Biochemist: Which surface does this 63-residue minibinder cover? Its target is an HTH merR-type domain-containing protein from Chromatiaceae.

The target sequence is: MQALQLRERAGCAEAERKAWERVGVLVAMRPAAGTGVHAQYDDANLVAALIAMEMKRMGVTASRYAAAFSALHTWLRARSSLDWPRYRVFMAPGRTEFQRSGEPTATALAGFSLDLKPLCARLFGDKRPEPLQRALPLPLGAVR

The starting binder is: MLEIDSVRPVRVNGEPRSEVVVRPVGGNPSAGFVFLARDDADFERQLAVVRAEAPDRPIRWKQ

Predicted structure:
């Protein structure tokens, strides 16, 4: 998606998008280049932007979490977006963990936690990945 | 303004803990700071970490 579409879907200003790109919260798939070439972003960037918006609501400076966002980007791209809703992300400066939804909190230290299921419901408003009636006895314990 | 939205008893490896959630007043229930407190002193230590991450937001108990 182009930068404007990302901003509209995440609800952020252009100044915020630029600042987040500079510090590594957003990582363009095709960076802006010279005059009139707009950055291109994927769904992982939209997830990152939505997380950064929640941090903003809490008064948290997202740039303190640059390493955590780097780990988030790597984790999201290493798997299908169909799997993202099964997880809760936990973020502290310099640390990111992913836990299955429904599992107890496993961290001993305070950190920012966010359930990816509602976030992915916003992403999937345009597309439906799997019929909900496929309630298979999955060995993975995955739930949608 | 942030609020301590919930404090729930849980067990971690059989040991009692208090799960504490801090989030913006009227905010997204799926997001917030979370920690597991062993006792009152640990609660205050970890709440101080939350204050340090959000220094411009006072924290209150949910009413």
């Amino acid at each position: 998606m182009q930068a404007l579409q990302l901003r509209e879907r995440a609800g952020c200003a252009e100044a915020e998008r630029k600042a987040w790109e500079r510090v590594g919260v957003l990582v363009a798939m095709r960076p802006a280049a010279g005059t009139g070439v707009h950055a291109q972003y994927d769904d992982a960037n939209l997830v990152a932007a939505l997380i950064a918006m929640e941090m903003k609501r809490m008064g948290v400076t997202a740039s303190r979490y640059a390493a955590a966002f780097s780990a988030l980007h790597t984790w999201l791209r290493a798997r299908s977006s169909l799997d993202w809703p099964r997880y809760r992300v936990f973020m502290a400066p310099g640390r990111t963990e992913f836990q299955r939804s429904g599992e107890p909190t496993a961290t001993a230290l305070a950190g920012f936690s966010l359930d990816l299921k509602p976030l992915c419901a916003r992403l999937f408003g345009d597309k439906r990945p799997e019929p909900l009636q496929r309630a298979l006895p999955l060995p993975l314990g995955a739930v949608r | 303004m942030l609020e301590i939205d919930s404090v729930r008893p849980v067990r971690v490896n059989g040991e009692p803990r208090s799960e504490v959630v801090v989030r913006p007043v009227g905010g997204n229930p799926s997001a917030g700071f979370v920690f597991l407190a062993r006792d009152d002193a640990d609660f205050e230590r970890q709440l101080a970490v939350v204050r340090a991450e959000a220094p411009d937001r006072p924290i209150r108990w949910k009413q």

Structural biologist: It covers the target strand from G111 to D115, the loop leading into it, and a neighboring patch from E54 to Y65. The binder's third strand pairs with that target strand, backbone to backbone, while its helix reaches the target's A110, R64 and Y65. All structures and binding outcomes here are computed predictions, not measurements.

Biochemist: Each trial changes the best binder so far, which we call the reference. Is the variant with R to Q at position 57 worth pursuing for binding?

Structural biologist: Yes, it is predicted to bind better, and it becomes the reference. In this binder loop, glutamine keeps arginine's contact with target M58 but gives up G59 and the hydrogen bond to the K56 backbone. Elsewhere, binder L36 gains packing against target T107 and A108 and a backbone hydrogen bond with A108, which may account for the improvement.

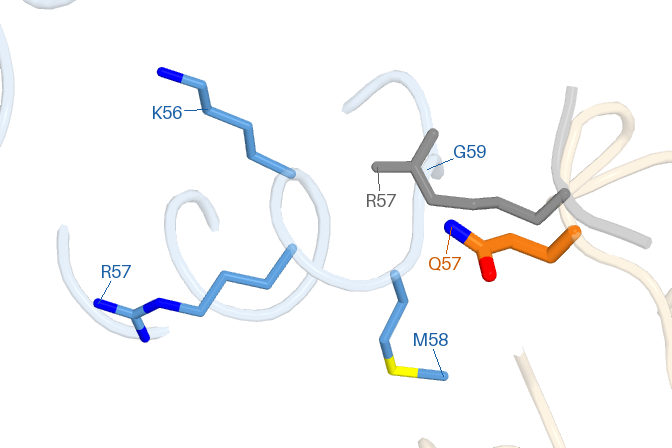
R to Q at position 57, with the old side chain gray, the new one orange, and target K56, R57, M58 and G59 blue. These views use one predicted model apiece and draw its polar contacts as dashes; some don't hold up in repeat predictions, and the text doesn't count them.

Biochemist: I'm thinking about A to L at position 31. Worth it?

Structural biologist: Probably not; binding is predicted to fall sharply. Alanine on the third strand rests against target E54 and F112. Leucine trades F112 for L114, and binder N28 loses its hydrogen bond to target E54. The site may have little room for a larger side chain.

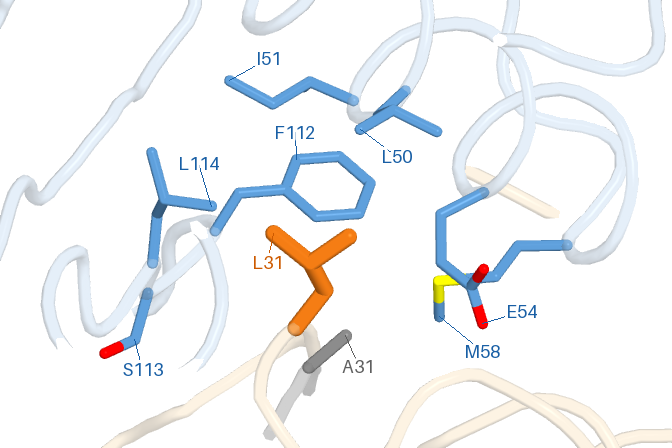
A to L at position 31, with target E54, F112 and L114.

Biochemist: Would E to V at position 53 likely compromise the binder's hold?

Structural biologist: Yes, a weaker hold is predicted. Glutamate on the binder helix forms a salt bridge with target R64 and a hydrogen bond to Y65. Valine, short and nonpolar, can make neither and only grazes that patch.

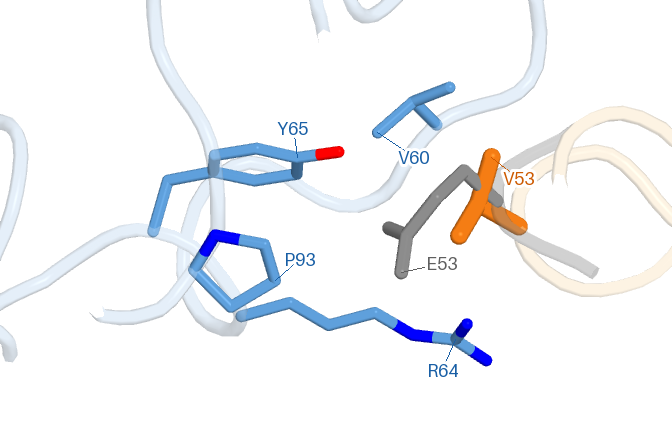
E to V at position 53, with target V60, R64 and Y65.

Biochemist: Can N to D at position 28 be regarded as beneficial for engaging the target?

Structural biologist: No, it is predicted to be detrimental. The loop asparagine hydrogen-bonds to target E54, whereas aspartate puts a negative charge beside that glutamate. A new salt bridge with target R122 apparently fails to offset the repulsion.

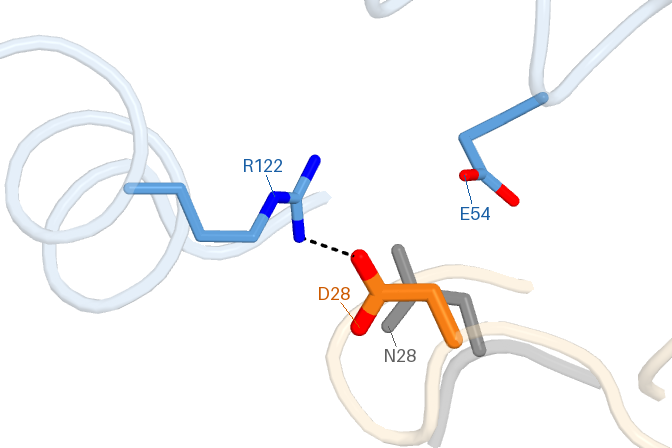
N to D at position 28, with target E54 and R122.

Biochemist: Is E to N at position 53 worth pursuing?

Structural biologist: No, it is expected to bind worse. Asparagine preserves the hydrogen bond to target Y65 but loses the salt bridge with R64, suggesting that polarity alone cannot replace glutamate's charge and reach.

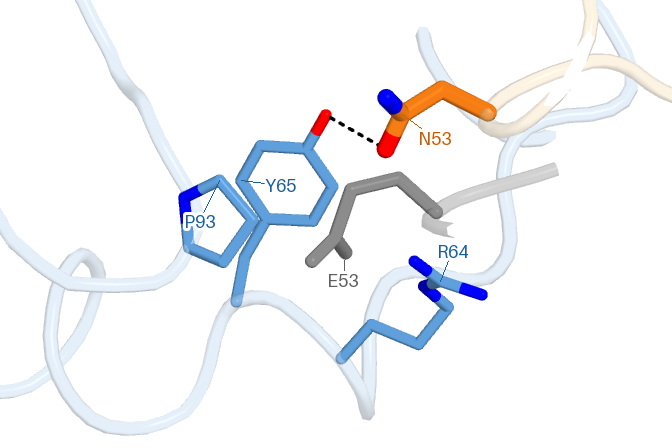
E to N at position 53, with target R64, Y65 and P93.

Biochemist: What about F to V at position 33? Worth it?

Structural biologist: Not for binding; little difference is expected, so the reference stays. Phenylalanine on the third strand lies against target M58, V60, G111 and F112. Valine retains M58 and G111, so a smaller hydrophobic group seems sufficient.

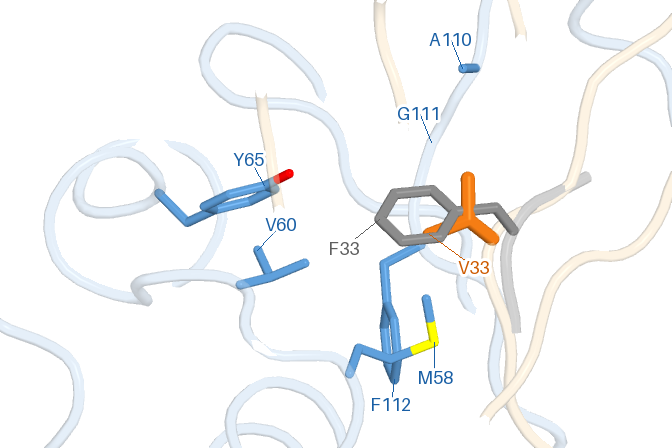
F to V at position 33, with target M58, V60, G111 and F112.

Biochemist: Would E to R at position 19 likely loosen the hold?

Structural biologist: Unlikely; the predicted hold stays about the same. Glutamate on the second strand hydrogen-bonds to target T105, which arginine only brushes, while binder L36 gains contact with target A106. That hydrogen bond appears dispensable, though the reference keeps glutamate.

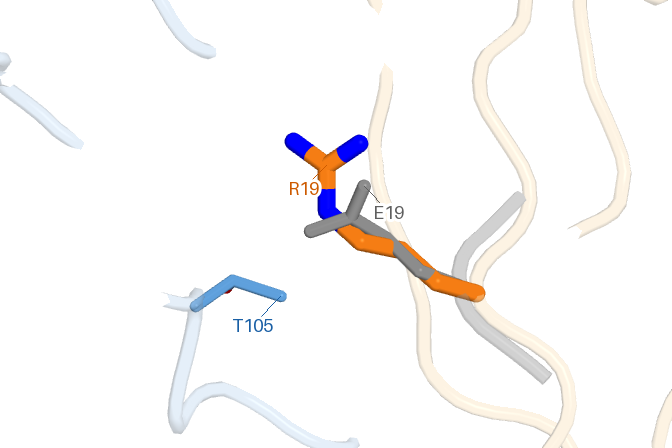
E to R at position 19, with target T105.

Biochemist: Can V to I at position 22 be considered beneficial for engagement?

Structural biologist: Yes, a benefit is predicted, and the change joins the reference. Neither residue at this second-strand position makes lasting contact with the target, so the contacts don't explain the gain.

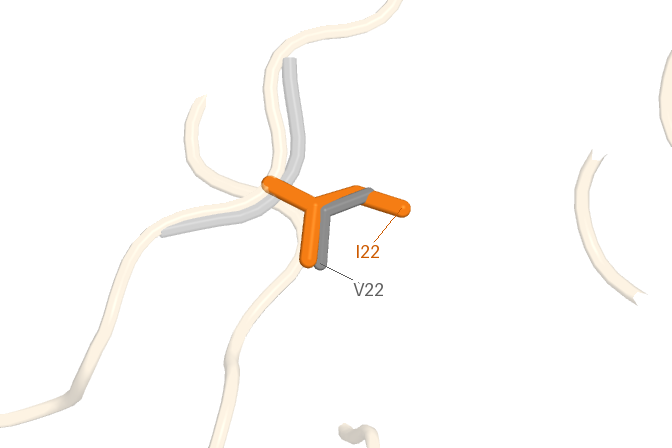
V to I at position 22, with no target residue near enough to be drawn.

Biochemist: Is the variant with E to F at position 53 worth pursuing?

Structural biologist: No, its predicted binding is far worse. In the current reference, glutamate touches target P93 as well as bonding with R64 and Y65. Phenylalanine keeps only P93, and its ring seems a poor exchange for those polar interactions.

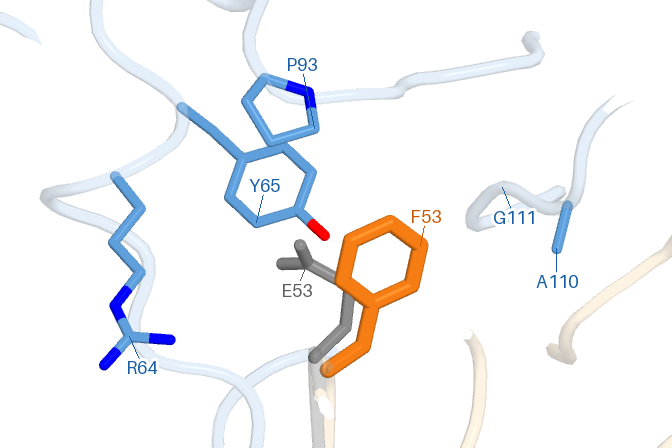
E to F at position 53, with target R64, Y65 and P93.

Biochemist: I'm wondering about Q to M at position 46. Worth it?

Structural biologist: Probably not; binding is predicted to drop. From the helix, glutamine hydrogen-bonds to the backbone of target A108 and A110. Methionine rests against L109 and A110 but has no amide to supply those bonds. Binder L36 also loses its contacts with target T107 and A108.

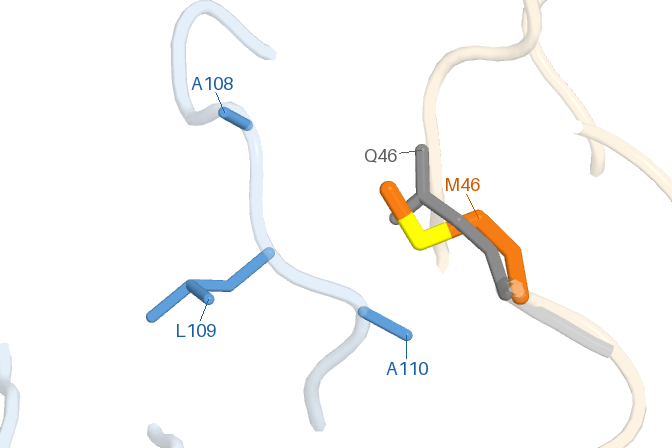
Q to M at position 46, with target A108, L109 and A110.

Biochemist: Would F to L at position 35 likely compromise the hold?

Structural biologist: Yes, the modelled hold is much weaker. Both residues touch target A110 from the third strand, but with leucine, binder L36 loses its contact with target T107 and its backbone bond with A108, and binder E19 loses its bond to target T105. The ring may help seat the strand against that loop.

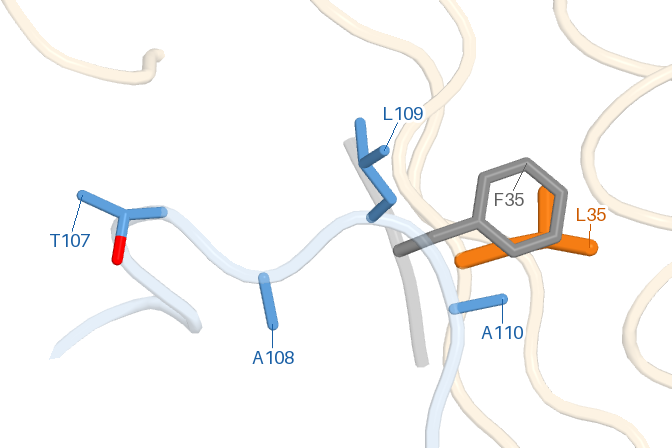
F to L at position 35, with target T107, A108, L109 and A110.

Biochemist: Can V to H at position 12 be regarded as helpful for engaging the target?

Structural biologist: Yes, it is predicted to help, and it is carried into the reference. Valine on the first strand has no persistent target contact. Histidine, longer and polar, lies against target A106 and hydrogen-bonds to its backbone, plausibly adding an anchor on that loop.

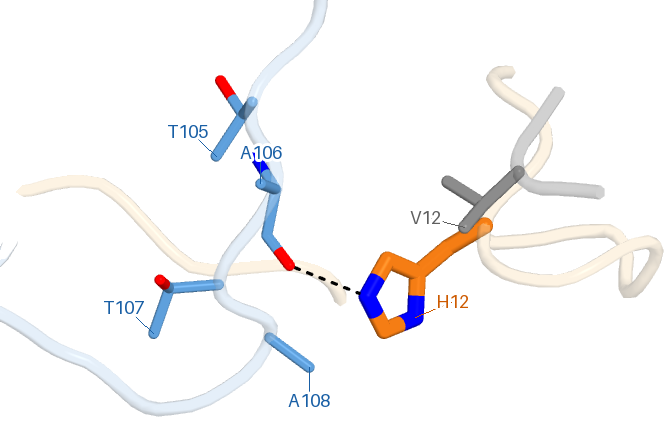
V to H at position 12, with target T105, A106, T107 and A108.

Biochemist: Is V to I at position 49 worth pursuing?

Structural biologist: Not for binding; the prediction is essentially unchanged, and valine stays. Either helix residue sits against target A110, and the extra carbon finds no new partner.

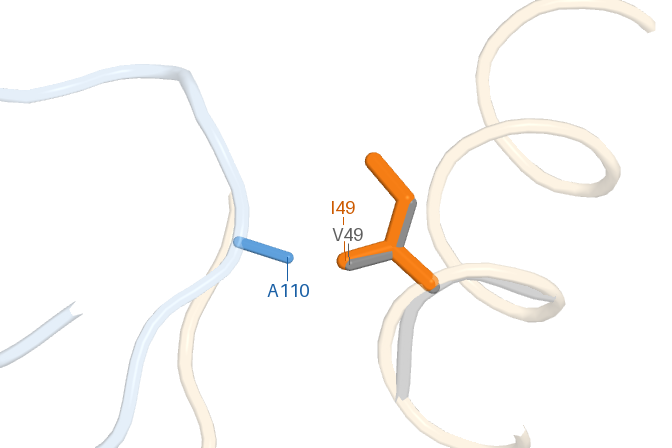
V to I at position 49, with target A110.

Biochemist: How about V to Y at position 34? Worth it?

Structural biologist: Probably not; binding is expected to fall. Tyrosine keeps this strand residue's packing with target F90 and T105 and its backbone bond with G111. However, binder E19 loses its bond to target T105, and binder L36 loses target T107. The bulkier ring may disturb the neighboring fit.

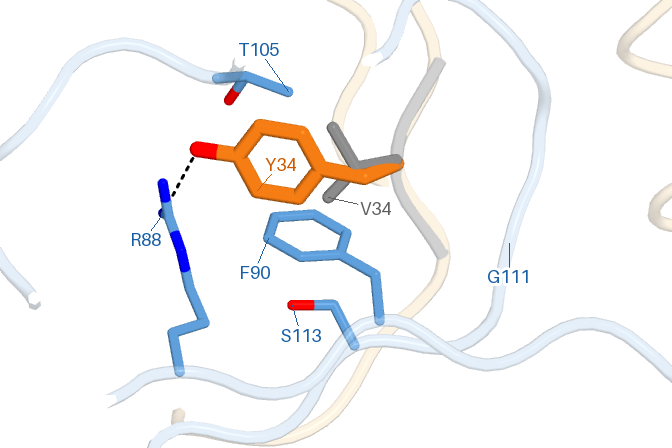
V to Y at position 34, with target F90, T105 and G111.

Biochemist: Would Q to M at position 46 compromise the hold now that the reference carries H12?

Structural biologist: Yes, it is again predicted to weaken it. Glutamine's bonds to the backbone of target A108 and A110 give way to glancing contact, and binder L36 again loses its backbone bond with target A108. Glutamine probably helps keep that loop in place.

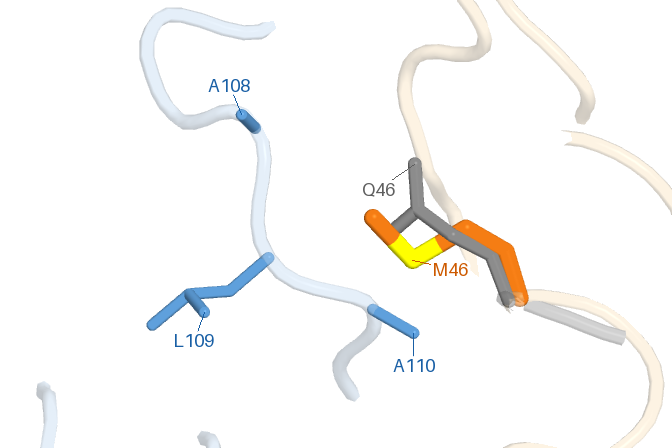
Q to M at position 46, with target A108, L109 and A110.

Biochemist: Can A to S at position 31 be considered beneficial?

Structural biologist: No, the computed effect is detrimental. Serine keeps alanine's contact with target F112, adds L114 and hydrogen-bonds to E54, while binder N28 loses its own bond to target E54. As with leucine, anything beyond a methyl group may unsettle this corner.

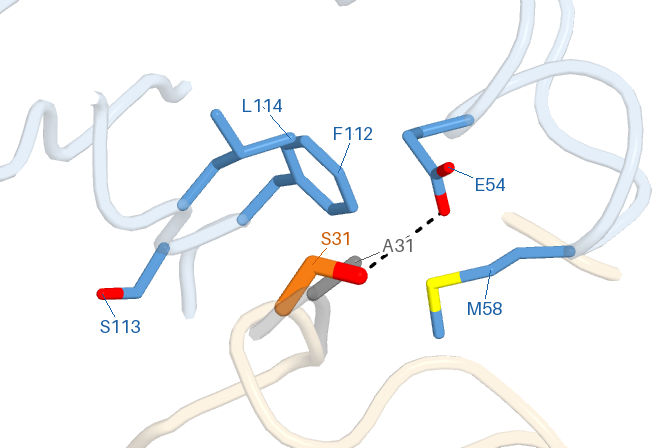
A to S at position 31, with target E54, F112 and L114.

Biochemist: Is E to L at position 53 worth pursuing for binding?

Structural biologist: No, it is predicted to bind far worse. Leucine retains contact with target P93 but loses the salt bridge with R64 and the hydrogen bond to Y65. Every replacement tried here removes that salt bridge, which points to its importance.

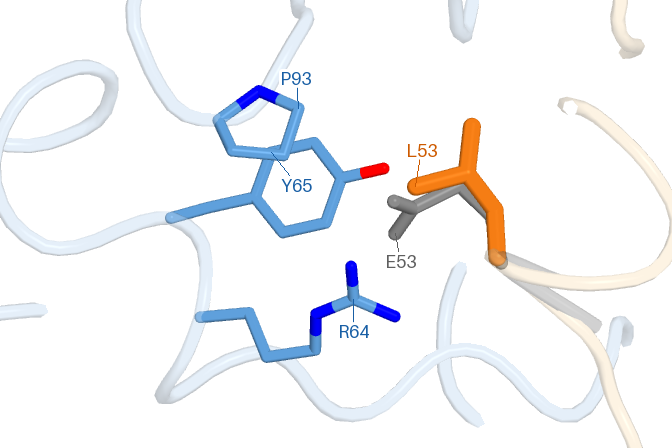
E to L at position 53, with target R64, Y65 and P93.

Biochemist: I'm thinking about S to I at position 30. Worth it?

Structural biologist: Not for binding; no real difference is expected, so serine stays. This loop position swaps a backbone bond with target D115 for packing against E54, L114, P118 and L119, while binder N28 lets go of target E54. The gains and losses may cancel.

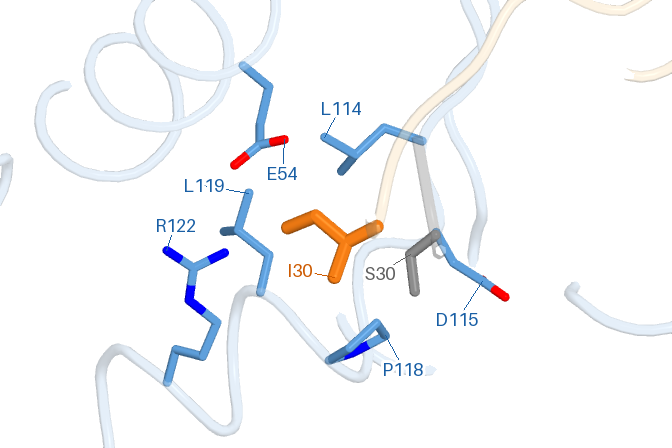
S to I at position 30, with target E54, L114, D115, P118 and L119.

Biochemist: Would A to G at position 54 likely compromise the binder's hold?

Structural biologist: Yes, severely, according to the prediction. Either loop residue only skims target M58, G59 and V60, but with glycine, binder L2 and Q57 both lose contact with target M58. Glycine's flexibility may loosen the structure that positions them.

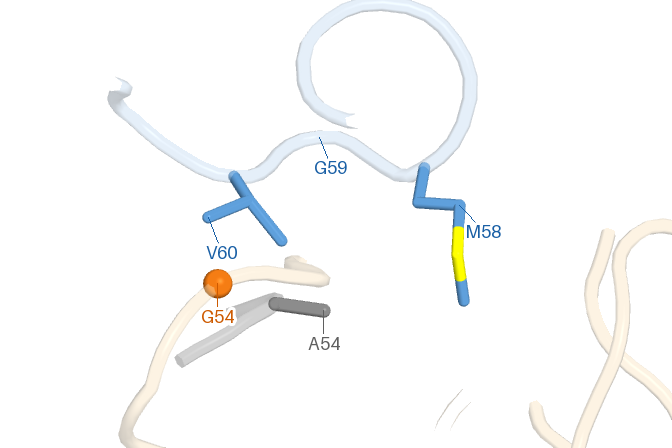
A to G at position 54, with target M58, G59 and V60.

Biochemist: Which design comes out best overall?

Structural biologist: The one combining R to Q at position 57, V to I at position 22 and V to H at position 12. Its predicted binding is far better than that of the starting binder, and its interface is modelled with confidence.

Its sequence is: MLEIDSVRPVRHNGEPRSEVVIRPVGGNPSAGFVFLARDDADFERQLAVVRAEAPDQPIRWKQ

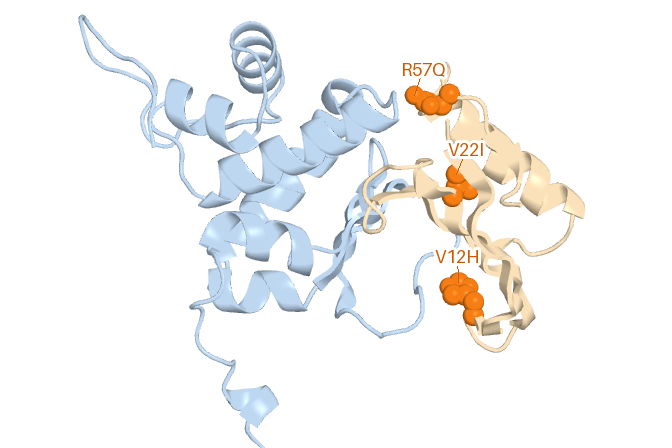
The whole final complex, with the target pale blue, the binder pale orange, and side chains that differ from the start as orange spheres.

Biochemist: So what does this target want from a binder?

Structural biologist: The predictions favor a paired strand, with the backbones of binder G32, V34 and L36 bonded to target S113, G111 and A108. Around it they favor well-placed polar side chains: glutamate at binder position 53 for target R64 and Y65, glutamine at 46 and histidine at 12 for the target loop's backbone, and neutral asparagine over aspartate at 28, beside target E54.

For shape, they favor small alanine at binder position 31, compact valine at 34 and aromatic phenylalanine at 35, along with isoleucine at 22 and glutamine at 57. Binder positions 19, 30, 33 and 49 tolerate the changes tried, without gain. The predictions argue against removing the charge at binder position 53 or the amide at 46, enlarging 31 or 34, trading the ring at 35 for leucine, and putting glycine at 54.